A phenylalanine on a β-strand, flanked by threonine, isoleucine and asparagine, marks the site considered here on a Bacteroidota protein, the proteinase inhibitor I42 chagasin domain-containing protein. The sequence shown may be only one domain of it. The binder is a 66-residue minibinder with three helices. All structures and effects described here are predictions from a model, and none has been tested by experiment.

Target sequence: MKSITSVFVLALFMMTSVSQVQGQSNNDKRNSDKITSQSIANYRLFSTEIINTFIKLNTQNGLLWQVQIDIEDERRYETFINTLPLVENENEVTDRFTLHGTYNIYTFILLDQIDGRMWQVYWSDKPEERDIILIK

Starting binder sequence: SPYTPGGQDIIVDSLMAEARRLVRREAEERGGDLTPEEVAELADEMAKAVEDEEVREEFLARLAAQ

Predicted starting complex, target first:
């Protein structure tokens, strides 16, 4: 039977699973009425300087994965970089988020193309070094 | 890191790291009522909980539902 501490930890996880926006998004739906361009890329894959490592982006909400390819099944996997949606579900727009490389091969810039927020994205072989950090 | 047969340890390690990050971010969002030592202890508890298969399955299910 789980302790009160275990229930507290699970409750924290449940609260962080709710789609919470770090900072307010000022999305205005009126602008979408005039846009006729079609976008179908809900996900995009970005190369790194490391031949077998890629970054997968959910372009609608800023979720990020580090993707490893290999001939061996056990070395072929996805791992998490960002698991928190950066906008509310109703404000998700395909291609809202994009990535830009930097001179540091282990970092990218994640850009919210609607409100201009940016994060420094860290990828790594060490899971504790993977993160996104808001650029204020 | 050495190759781990089955690949499961790599995924568990990634989930443990993610659990720690989520606890730390939530503590920051809540205004910092906890000391850094208390936050670290909660992060360790969440990471350890993820080693349990039932908790890990629930954690993965929550992430997939986003």
């Amino acid at each position: 039977m789980k302790s009160i501490t275990s229930v507290f930890v699970l409750a924290l996880f449940m609260m962080t699973s709710v789609s919470q926006v770090q900072g307010q998004s000022n999305n205005d739906k009126r602008n979408s009425d005039k846009i006729t361009s079609q976008s179908i890329a809900n996900y995009r894959l970005f190369s790194t300087e490391i031949i077998n490592t890629f970054i997968k982006l959910n372009t609608q909400n800023g979720l990020l994965w580090q993707v490893q390819i290999d001939i061996e099944d056990e070395r072929r996997y996805e791992t998490f970089i960002n698991t928190l949606p950066l906008v509310e579900n109703e404000n998700e727009v395909t291609d809202r988020f994009t990535l830009h490389g930097t001179y540091n091969i282990y970092t990218f810039i994640l850009l919210d193309q609607i409100d201009g927020r940016m994060w420094q994205v860290y990828w790594s072989d060490k899971p504790e070094e993977r993160d996104i950090i808001l650029i204020k | 890191s050495p190759y781990t047969p089955g690949g499961q340890d790599i995924i568990v390690d990634s989930l443990m790291a993610e659990a720690r990050r989520l606890v730390r971010r939530e503590a920051e969002e809540r205004g910092g009522d906890l000391t850094p030592e208390e936050v670290a202890e909660l992060a360790d508890e969440m990471a350890k909980a993820v080693e349990d298969e039932e908790v890990r399955e629930e954690f993965l299910a929550r992430l997939a539902a986003q």

Each trial mutates the reference, meaning the best design so far, which is initially the starting binder. Mutations always refer to the binder, and their contact partners belong to the target.

Trial 1 is p.Glu26Gly + p.Arg62His + p.Gln66Glu. Glu26 in helix 1 touches target Thr16, Arg62 in helix 3 lies against target Phe13 and Met14, and terminal Gln66 hydrogen-bonds to the backbone of target Thr83 and touches Pro85. Predicted binding is greatly reduced. The variant cannot be placed reliably, and the loss cannot be assigned to any one mutation.

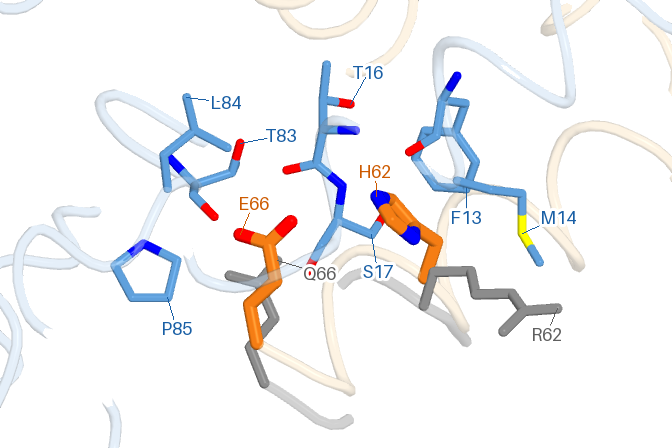
p.Arg62His and p.Gln66Glu overlaid on the earlier pose near target Phe13, Met14, Thr83 and Pro85, with old side chains gray, new ones orange and target residues blue. Here and below, any dashes link polar atoms that lie close in one sampled model; the discussion ignores those that don't recur across predictions.

Trial 2, p.Arg21Ala, shortens a helix 1 arginine that hydrogen-bonds to the backbone of target Pro127 and Arg130 and rests against Asp131. The mutation is predicted to be very harmful, and no dependable binding mode emerges. Alanine has neither the reach nor the side-chain donors for those bonds, so an anchor is probably lost.

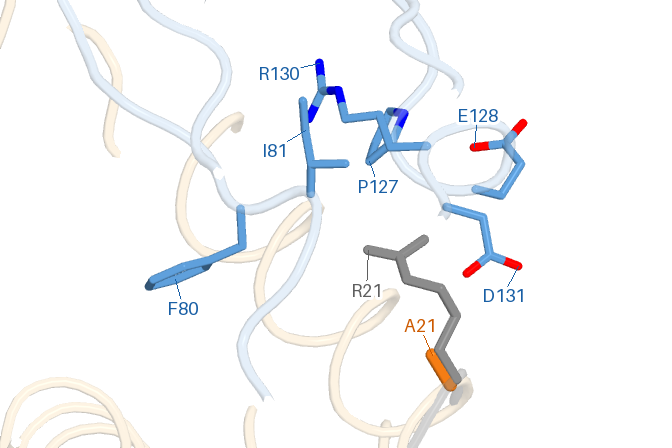
p.Arg21Ala overlaid on the earlier pose beside target Pro127, Arg130 and Asp131.

In trial 3, p.Ser14Tyr replaces a small helix 1 residue lying against Thr79 of the target strand. This is predicted to impair binding severely. The binder's position becomes uncertain, perhaps because a long, rigid tyrosine does not fit where helix meets strand.

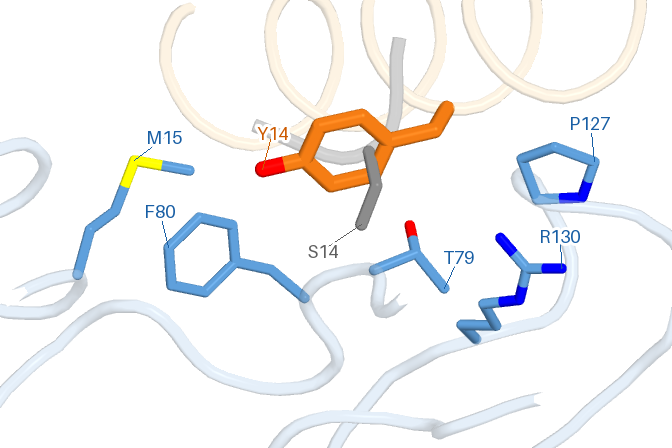
p.Ser14Tyr near target Thr79, Phe80 and Arg130.

Trial 4 makes p.Ser14His at the same position facing target Thr79. Predicted binding is essentially unchanged, so the reference stays. Histidine hydrogen-bonds to target Thr79 and Arg130 and touches Tyr77 and Pro127. The pose shifts, and binder Arg21 gains a salt bridge to target Asp131 while binder Leu63 leaves target Phe80 and Thr83. A smaller, more polar ring than tyrosine's seems to fit, with gains and losses roughly cancelling.

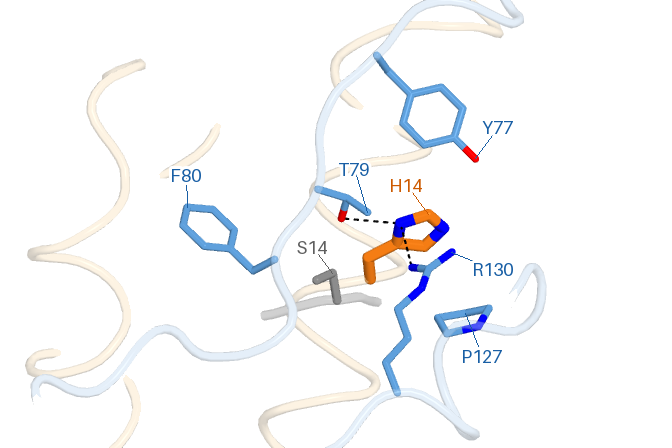
p.Ser14His among target Tyr77, Thr79, Pro127 and Arg130.

Trial 5, p.Glu29Asp, shortens a helix 1 residue that only grazes target Gln22. The mutation is predicted to be harmless but brings no advantage, and it is not kept. Aspartate hydrogen-bonds to target Ser19 and the backbone of Gln20. Such peripheral bonds may be worth little because water competes for them.

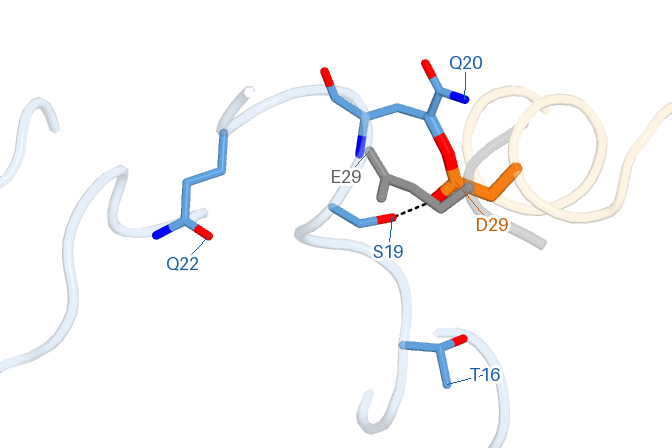
p.Glu29Asp near target Ser19, Gln20 and Gln22.

In trial 6, p.Arg25Glu reverses the charge of a helix 1 residue that forms a salt bridge with target Asp131. The variant is predicted to bind far more weakly. Its pose is unresolved, but a carboxylate here would remove the bridge and probably repel the aspartate.

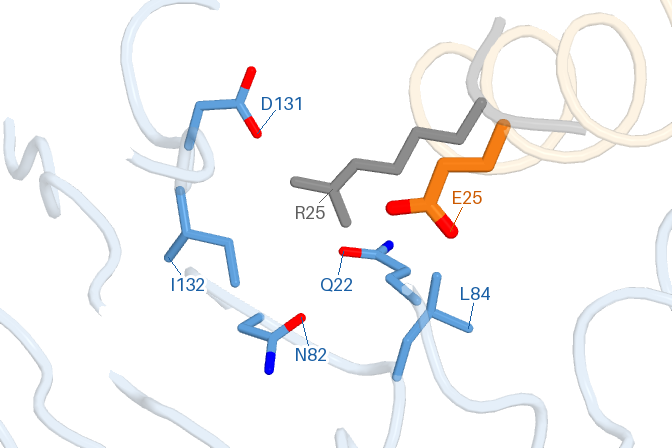
p.Arg25Glu overlaid on the earlier pose near target Asn82, Leu84 and Asp131.

Trial 7, p.Arg62Val, alters the helix 3 arginine resting on target Phe13 and Met14. Predicted binding is reduced, and the model gives no trustworthy placement. Short, branched valine may fail to cover these hydrophobic residues as the long arginine does, and it is also a poorer helix former.

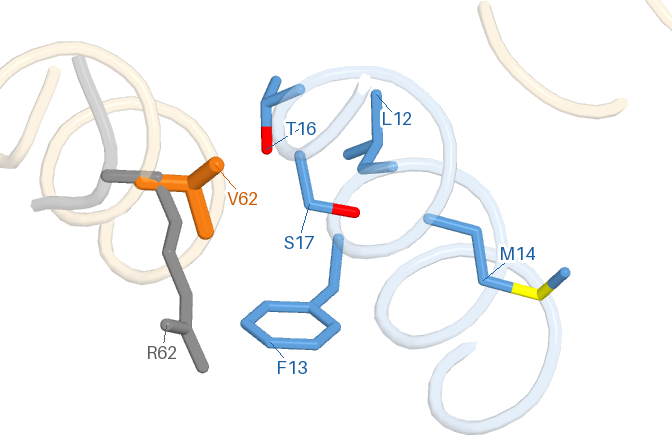
p.Arg62Val near target Phe13 and Met14.

Trial 8 is p.Ser14Asp + p.Glu45Gln + p.Leu60Ala, in helices 1, 2 and 3. The original residues touch target Thr79, Thr5 and Phe80, respectively. Predicted binding is about the same, and the set is not adopted. In a shifted pose, Asp14 hydrogen-bonds to target Thr79 and forms a salt bridge with Arg130, while Gln45 and Ala60 make no lasting contact. Binder Ile10 and Leu15 lose target Tyr77 and Phe80, so new polar bonds may merely offset lost packing.

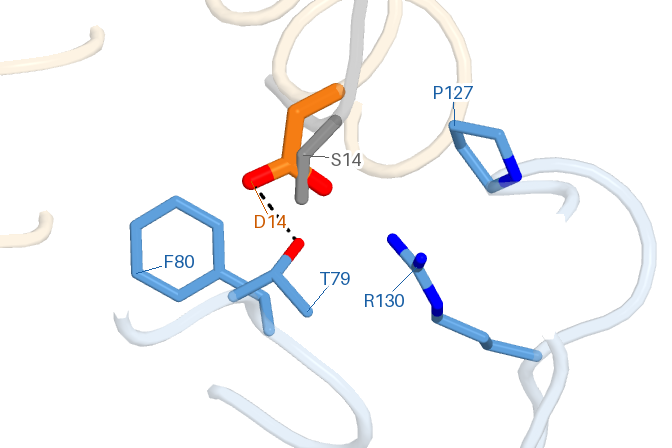
p.Ser14Asp near target Thr79, Phe80 and Arg130.

Trial 9 is p.Ile10Arg + p.Leu60Glu + p.Arg62Lys. Ile10 in helix 1 lies against target Tyr77, Leu60 against target Phe80, and Arg62 against target Phe13 and Met14. The combination is predicted to be very harmful and yields no reliable complex. Placing charges where hydrophobic residues met aromatic rings is a plausible cause, although the mutations are not separated.

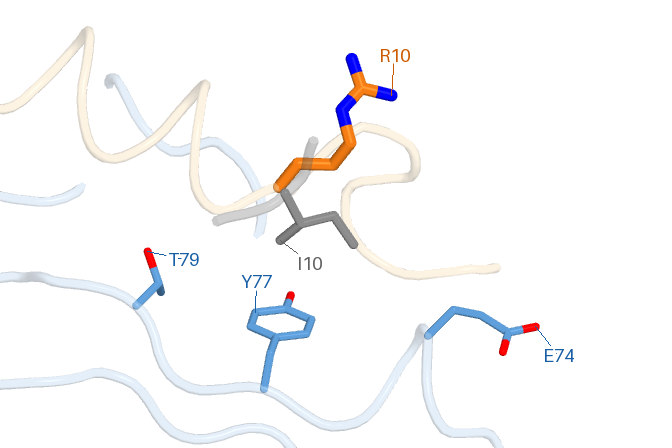
p.Ile10Arg near target Glu74, Tyr77 and Thr79.

In trial 10, p.Leu63Lys changes a helix 3 leucine in contact with target Phe80 and Thr83. Predicted binding is sharply reduced, leaving the pose undefined. Trial 4 loses these contacts without a net penalty, so the problem may be the lysine charge itself, beside a phenylalanine or against the binder's own core.

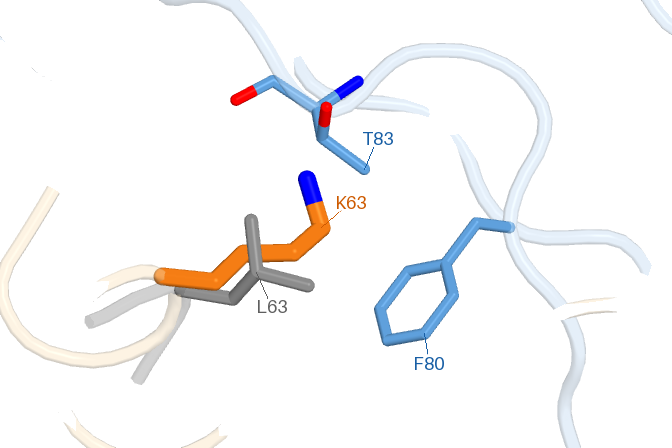
p.Leu63Lys overlaid on the earlier pose beside target Phe80 and Thr83.

Trial 11, p.Arg25Thr, puts a short, neutral residue in place of the salt-bridge partner of target Asp131. The mutation is predicted to impair binding greatly, with no settled pose. Because a neutral replacement fares as poorly as an acidic one, loss of the long, positive side chain probably matters even without repulsion.

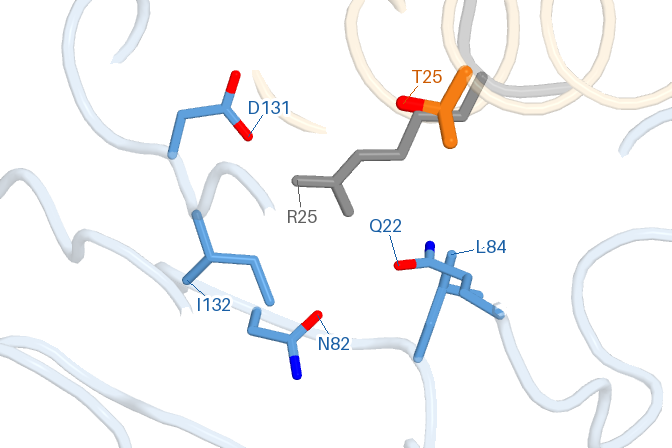
p.Arg25Thr overlaid on the earlier pose near target Asn82, Leu84 and Asp131.

In trial 12, p.Phe59Gln replaces a helix 3 ring that lies against target Phe13. The variant is predicted to bind much more weakly and cannot be positioned with confidence. The ring may be needed to support the binder's fold as much as to touch the target.

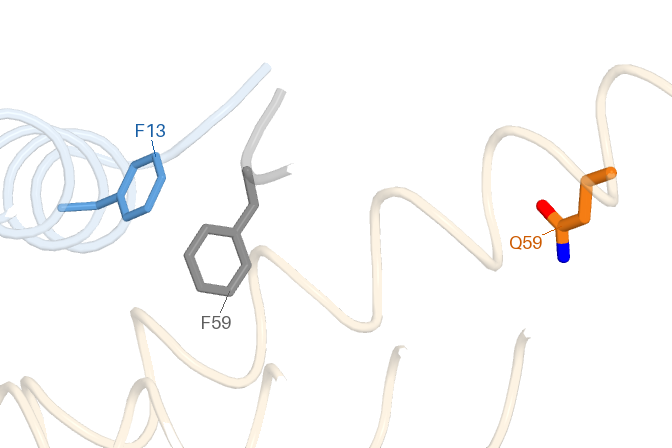
p.Phe59Gln overlaid on the earlier pose beside target Phe13.

Trial 13 is p.Ala17Gly + p.Leu22Arg + p.Phe59Tyr. In helix 1, Ala17 touches target Pro127, and Leu22 touches target Phe13 and Leu84. Phe59 also meets target Phe13. Predicted binding is improved, and this variant becomes the reference. The pose shifts, with Arg22 hydrogen-bonding to target Asn82 while still lying along Leu84, and neither Gly17 nor Tyr59 keeps a regular contact. Binder Ile11 gains target Phe80 as binder Leu63 leaves it, and binder Ser14 now hydrogen-bonds to target Thr79 and Arg130. Arginine's long chain and polar tip may suit this mixed surface, but the trial does not isolate its contribution.

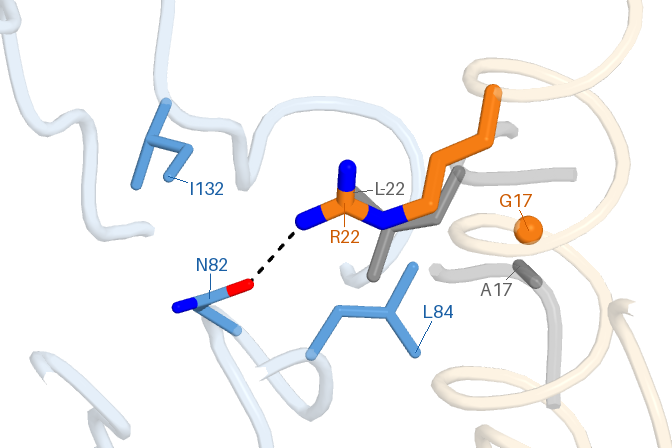
p.Leu22Arg and p.Ala17Gly with target Asn82, Leu84 and Ile132, the earlier binder overlaid on the variant's pose.

Trial 14 is p.Leu15Val + p.Glu38Thr + p.Ala49Gln. Leu15 in helix 1 touches target Phe80. In helix 2, Glu38 has no consistent partner, and Ala49 sits against target Phe80 and Thr83. Predicted binding is greatly reduced, and no credible pose remains. Shortening one neighbor of the phenylalanine while enlarging another may spoil the fit, though the individual effects are unknown.

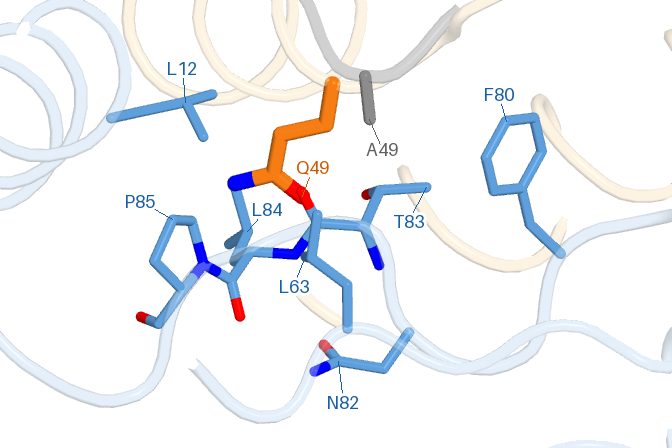
p.Ala49Gln overlaid on the earlier pose near target Phe80, Thr83 and Leu84.

Trial 15 is p.Ser14Ala + p.Glu26Arg + p.Glu41Asp. Ser14 hydrogen-bonds to target Thr79, Arg130 and the Phe80 backbone, Glu26 now touches target Ile4, and Glu41 in helix 2 hydrogen-bonds to target Thr5. Together the mutations are predicted to be very harmful, and the binding mode is uncertain. Unlike histidine or aspartate, alanine offers no side-chain hydrogen bonds at position 14, but either of the other mutations could also be responsible.

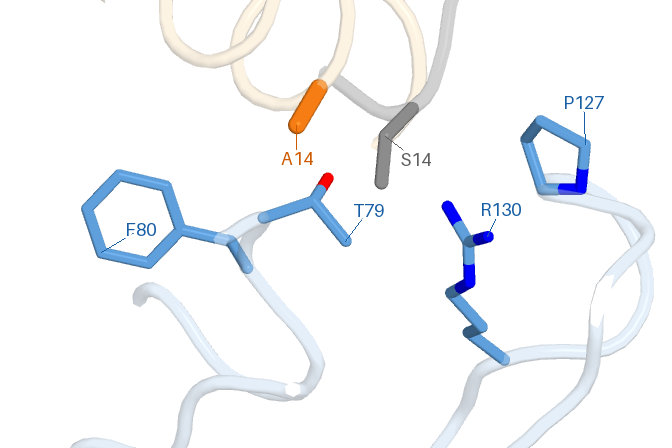
p.Ser14Ala near target Thr79, Phe80 and Arg130.

In trial 16, p.Leu42Met changes a helix 2 leucine that just brushes target Leu84. The variant is predicted to bind more weakly. The pose shifts and methionine finds no stable partner, but the contacts do not clearly explain the loss.

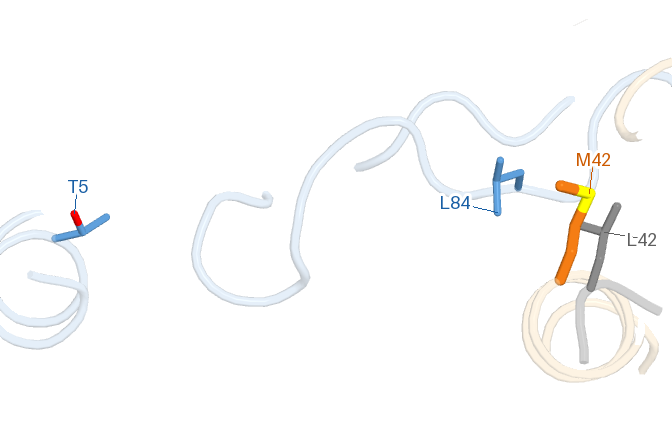
p.Leu42Met near target Thr5 and Leu84.

Trial 17, p.Gly17Ala, returns the starting residue to a helix 1 position where glycine makes no persistent contact. Predicted binding is greatly improved, and the mutation is carried forward. Alanine again touches target Pro127, although binder Arg21 loses a hydrogen bond to the backbone of target Glu128. The methyl group probably fills space against the proline and steadies the helix. The gain in trial 13 therefore seems to have come despite the glycine.

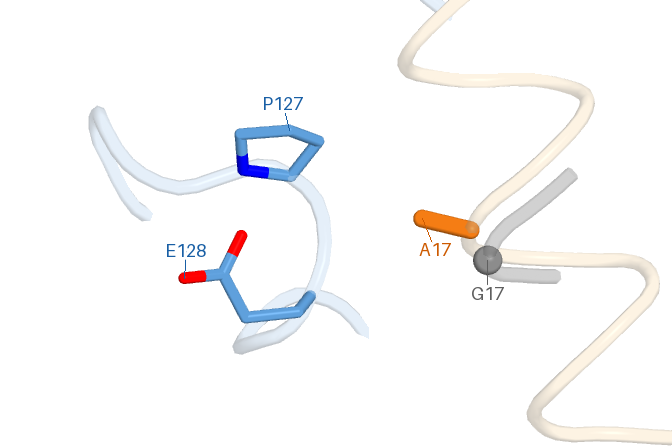
p.Gly17Ala beside target Pro127 and Glu128.

In trial 18, p.Arg22Val replaces the arginine that hydrogen-bonds to target Asn82 and lies along Leu84. This is predicted to impair binding, so arginine stays. Valine keeps the Leu84 contact but cannot bond to Asn82, and binder Met46 loses target Thr83. Hydrophobic contact alone, which the starting leucine also offered, appears to serve this position less well.

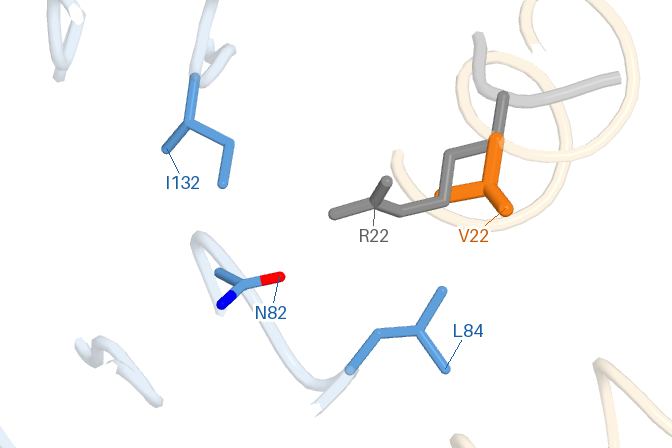
p.Arg22Val near target Asn82, Leu84 and Ile132.

Trial 19, p.Gly7Gln, adds a side chain early in helix 1, where glycine has no regular partner. The mutation is predicted to be helpful and is kept. Glutamine hydrogen-bonds to the backbone of target Asp73 and Arg76 and rests against Glu74, while binder Ser14 loses its bond to target Arg130. A neutral amide probably suits this acidic edge of the site, and replacing glycine may also stabilize the helix.

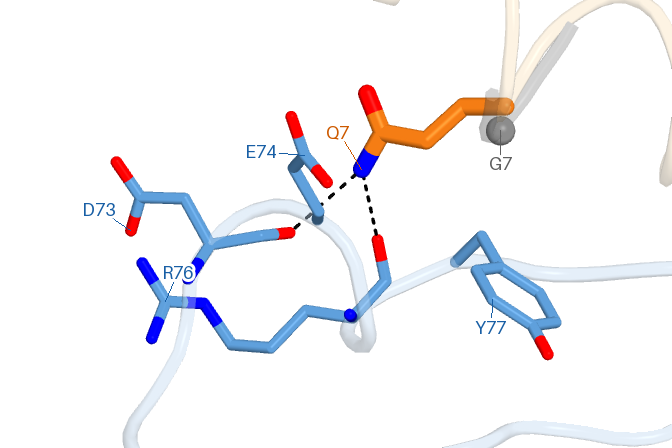
p.Gly7Gln with target Asp73, Glu74, Arg76 and Tyr77, the earlier binder overlaid on the variant's pose.

The best design overall is the trial 19 variant, which differs from the start by p.Gly7Gln + p.Leu22Arg + p.Phe59Tyr. It is predicted to bind far more tightly than the starting binder, and its interface is modelled with confidence.

Final binder sequence: SPYTPGQQDIIVDSLMAEARRRVRREAEERGGDLTPEEVAELADEMAKAVEDEEVREEYLARLAAQ

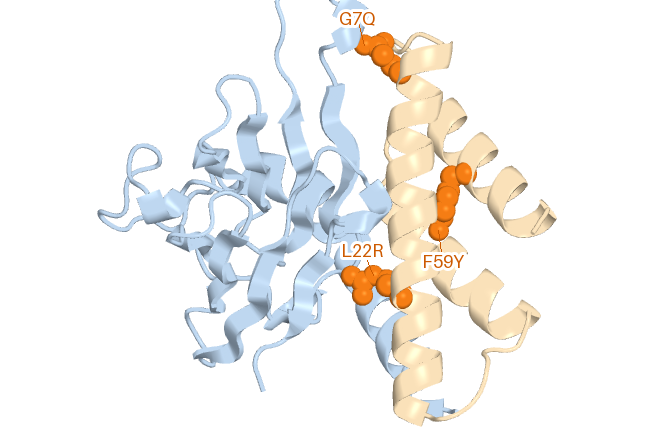
The whole final complex, with the target pale blue, the binder pale orange and side chains that differ from the start shown as orange spheres.

For this target, the predictions favor an interface carried mainly by helix 1. Hydrophobic binder residues cover the strand's aromatic rings, with Ile10 on target Tyr77 and Ile11, Leu15 and Val50 around target Phe80. Binder Glu18 hydrogen-bonds to target Thr83, and helix 2 adds contacts with target Phe8, Met15, Thr83 and Leu84. Single mutations support arginine at position 21 for the backbone of target Pro127 and Arg130, at 22 for Asn82 and Leu84, and at 25 for Asp131. They also support alanine at 17 against target Pro127 and glutamine at 7 for the backbone of target Asp73 and Arg76. Position 14 appears to suit a polar residue of modest size, and position 59 an aromatic one, even without a final target contact.

The predictions disfavor shortening the helix 1 arginines, an acidic residue facing target Asp131, tyrosine at 14, glycine at 17 and methionine at 42. In the starting pose they also disfavor glutamine at 59, valine at 62 and lysine at 63. Extra hydrogen bonds do not guarantee a predicted gain, as aspartate at 29 shows.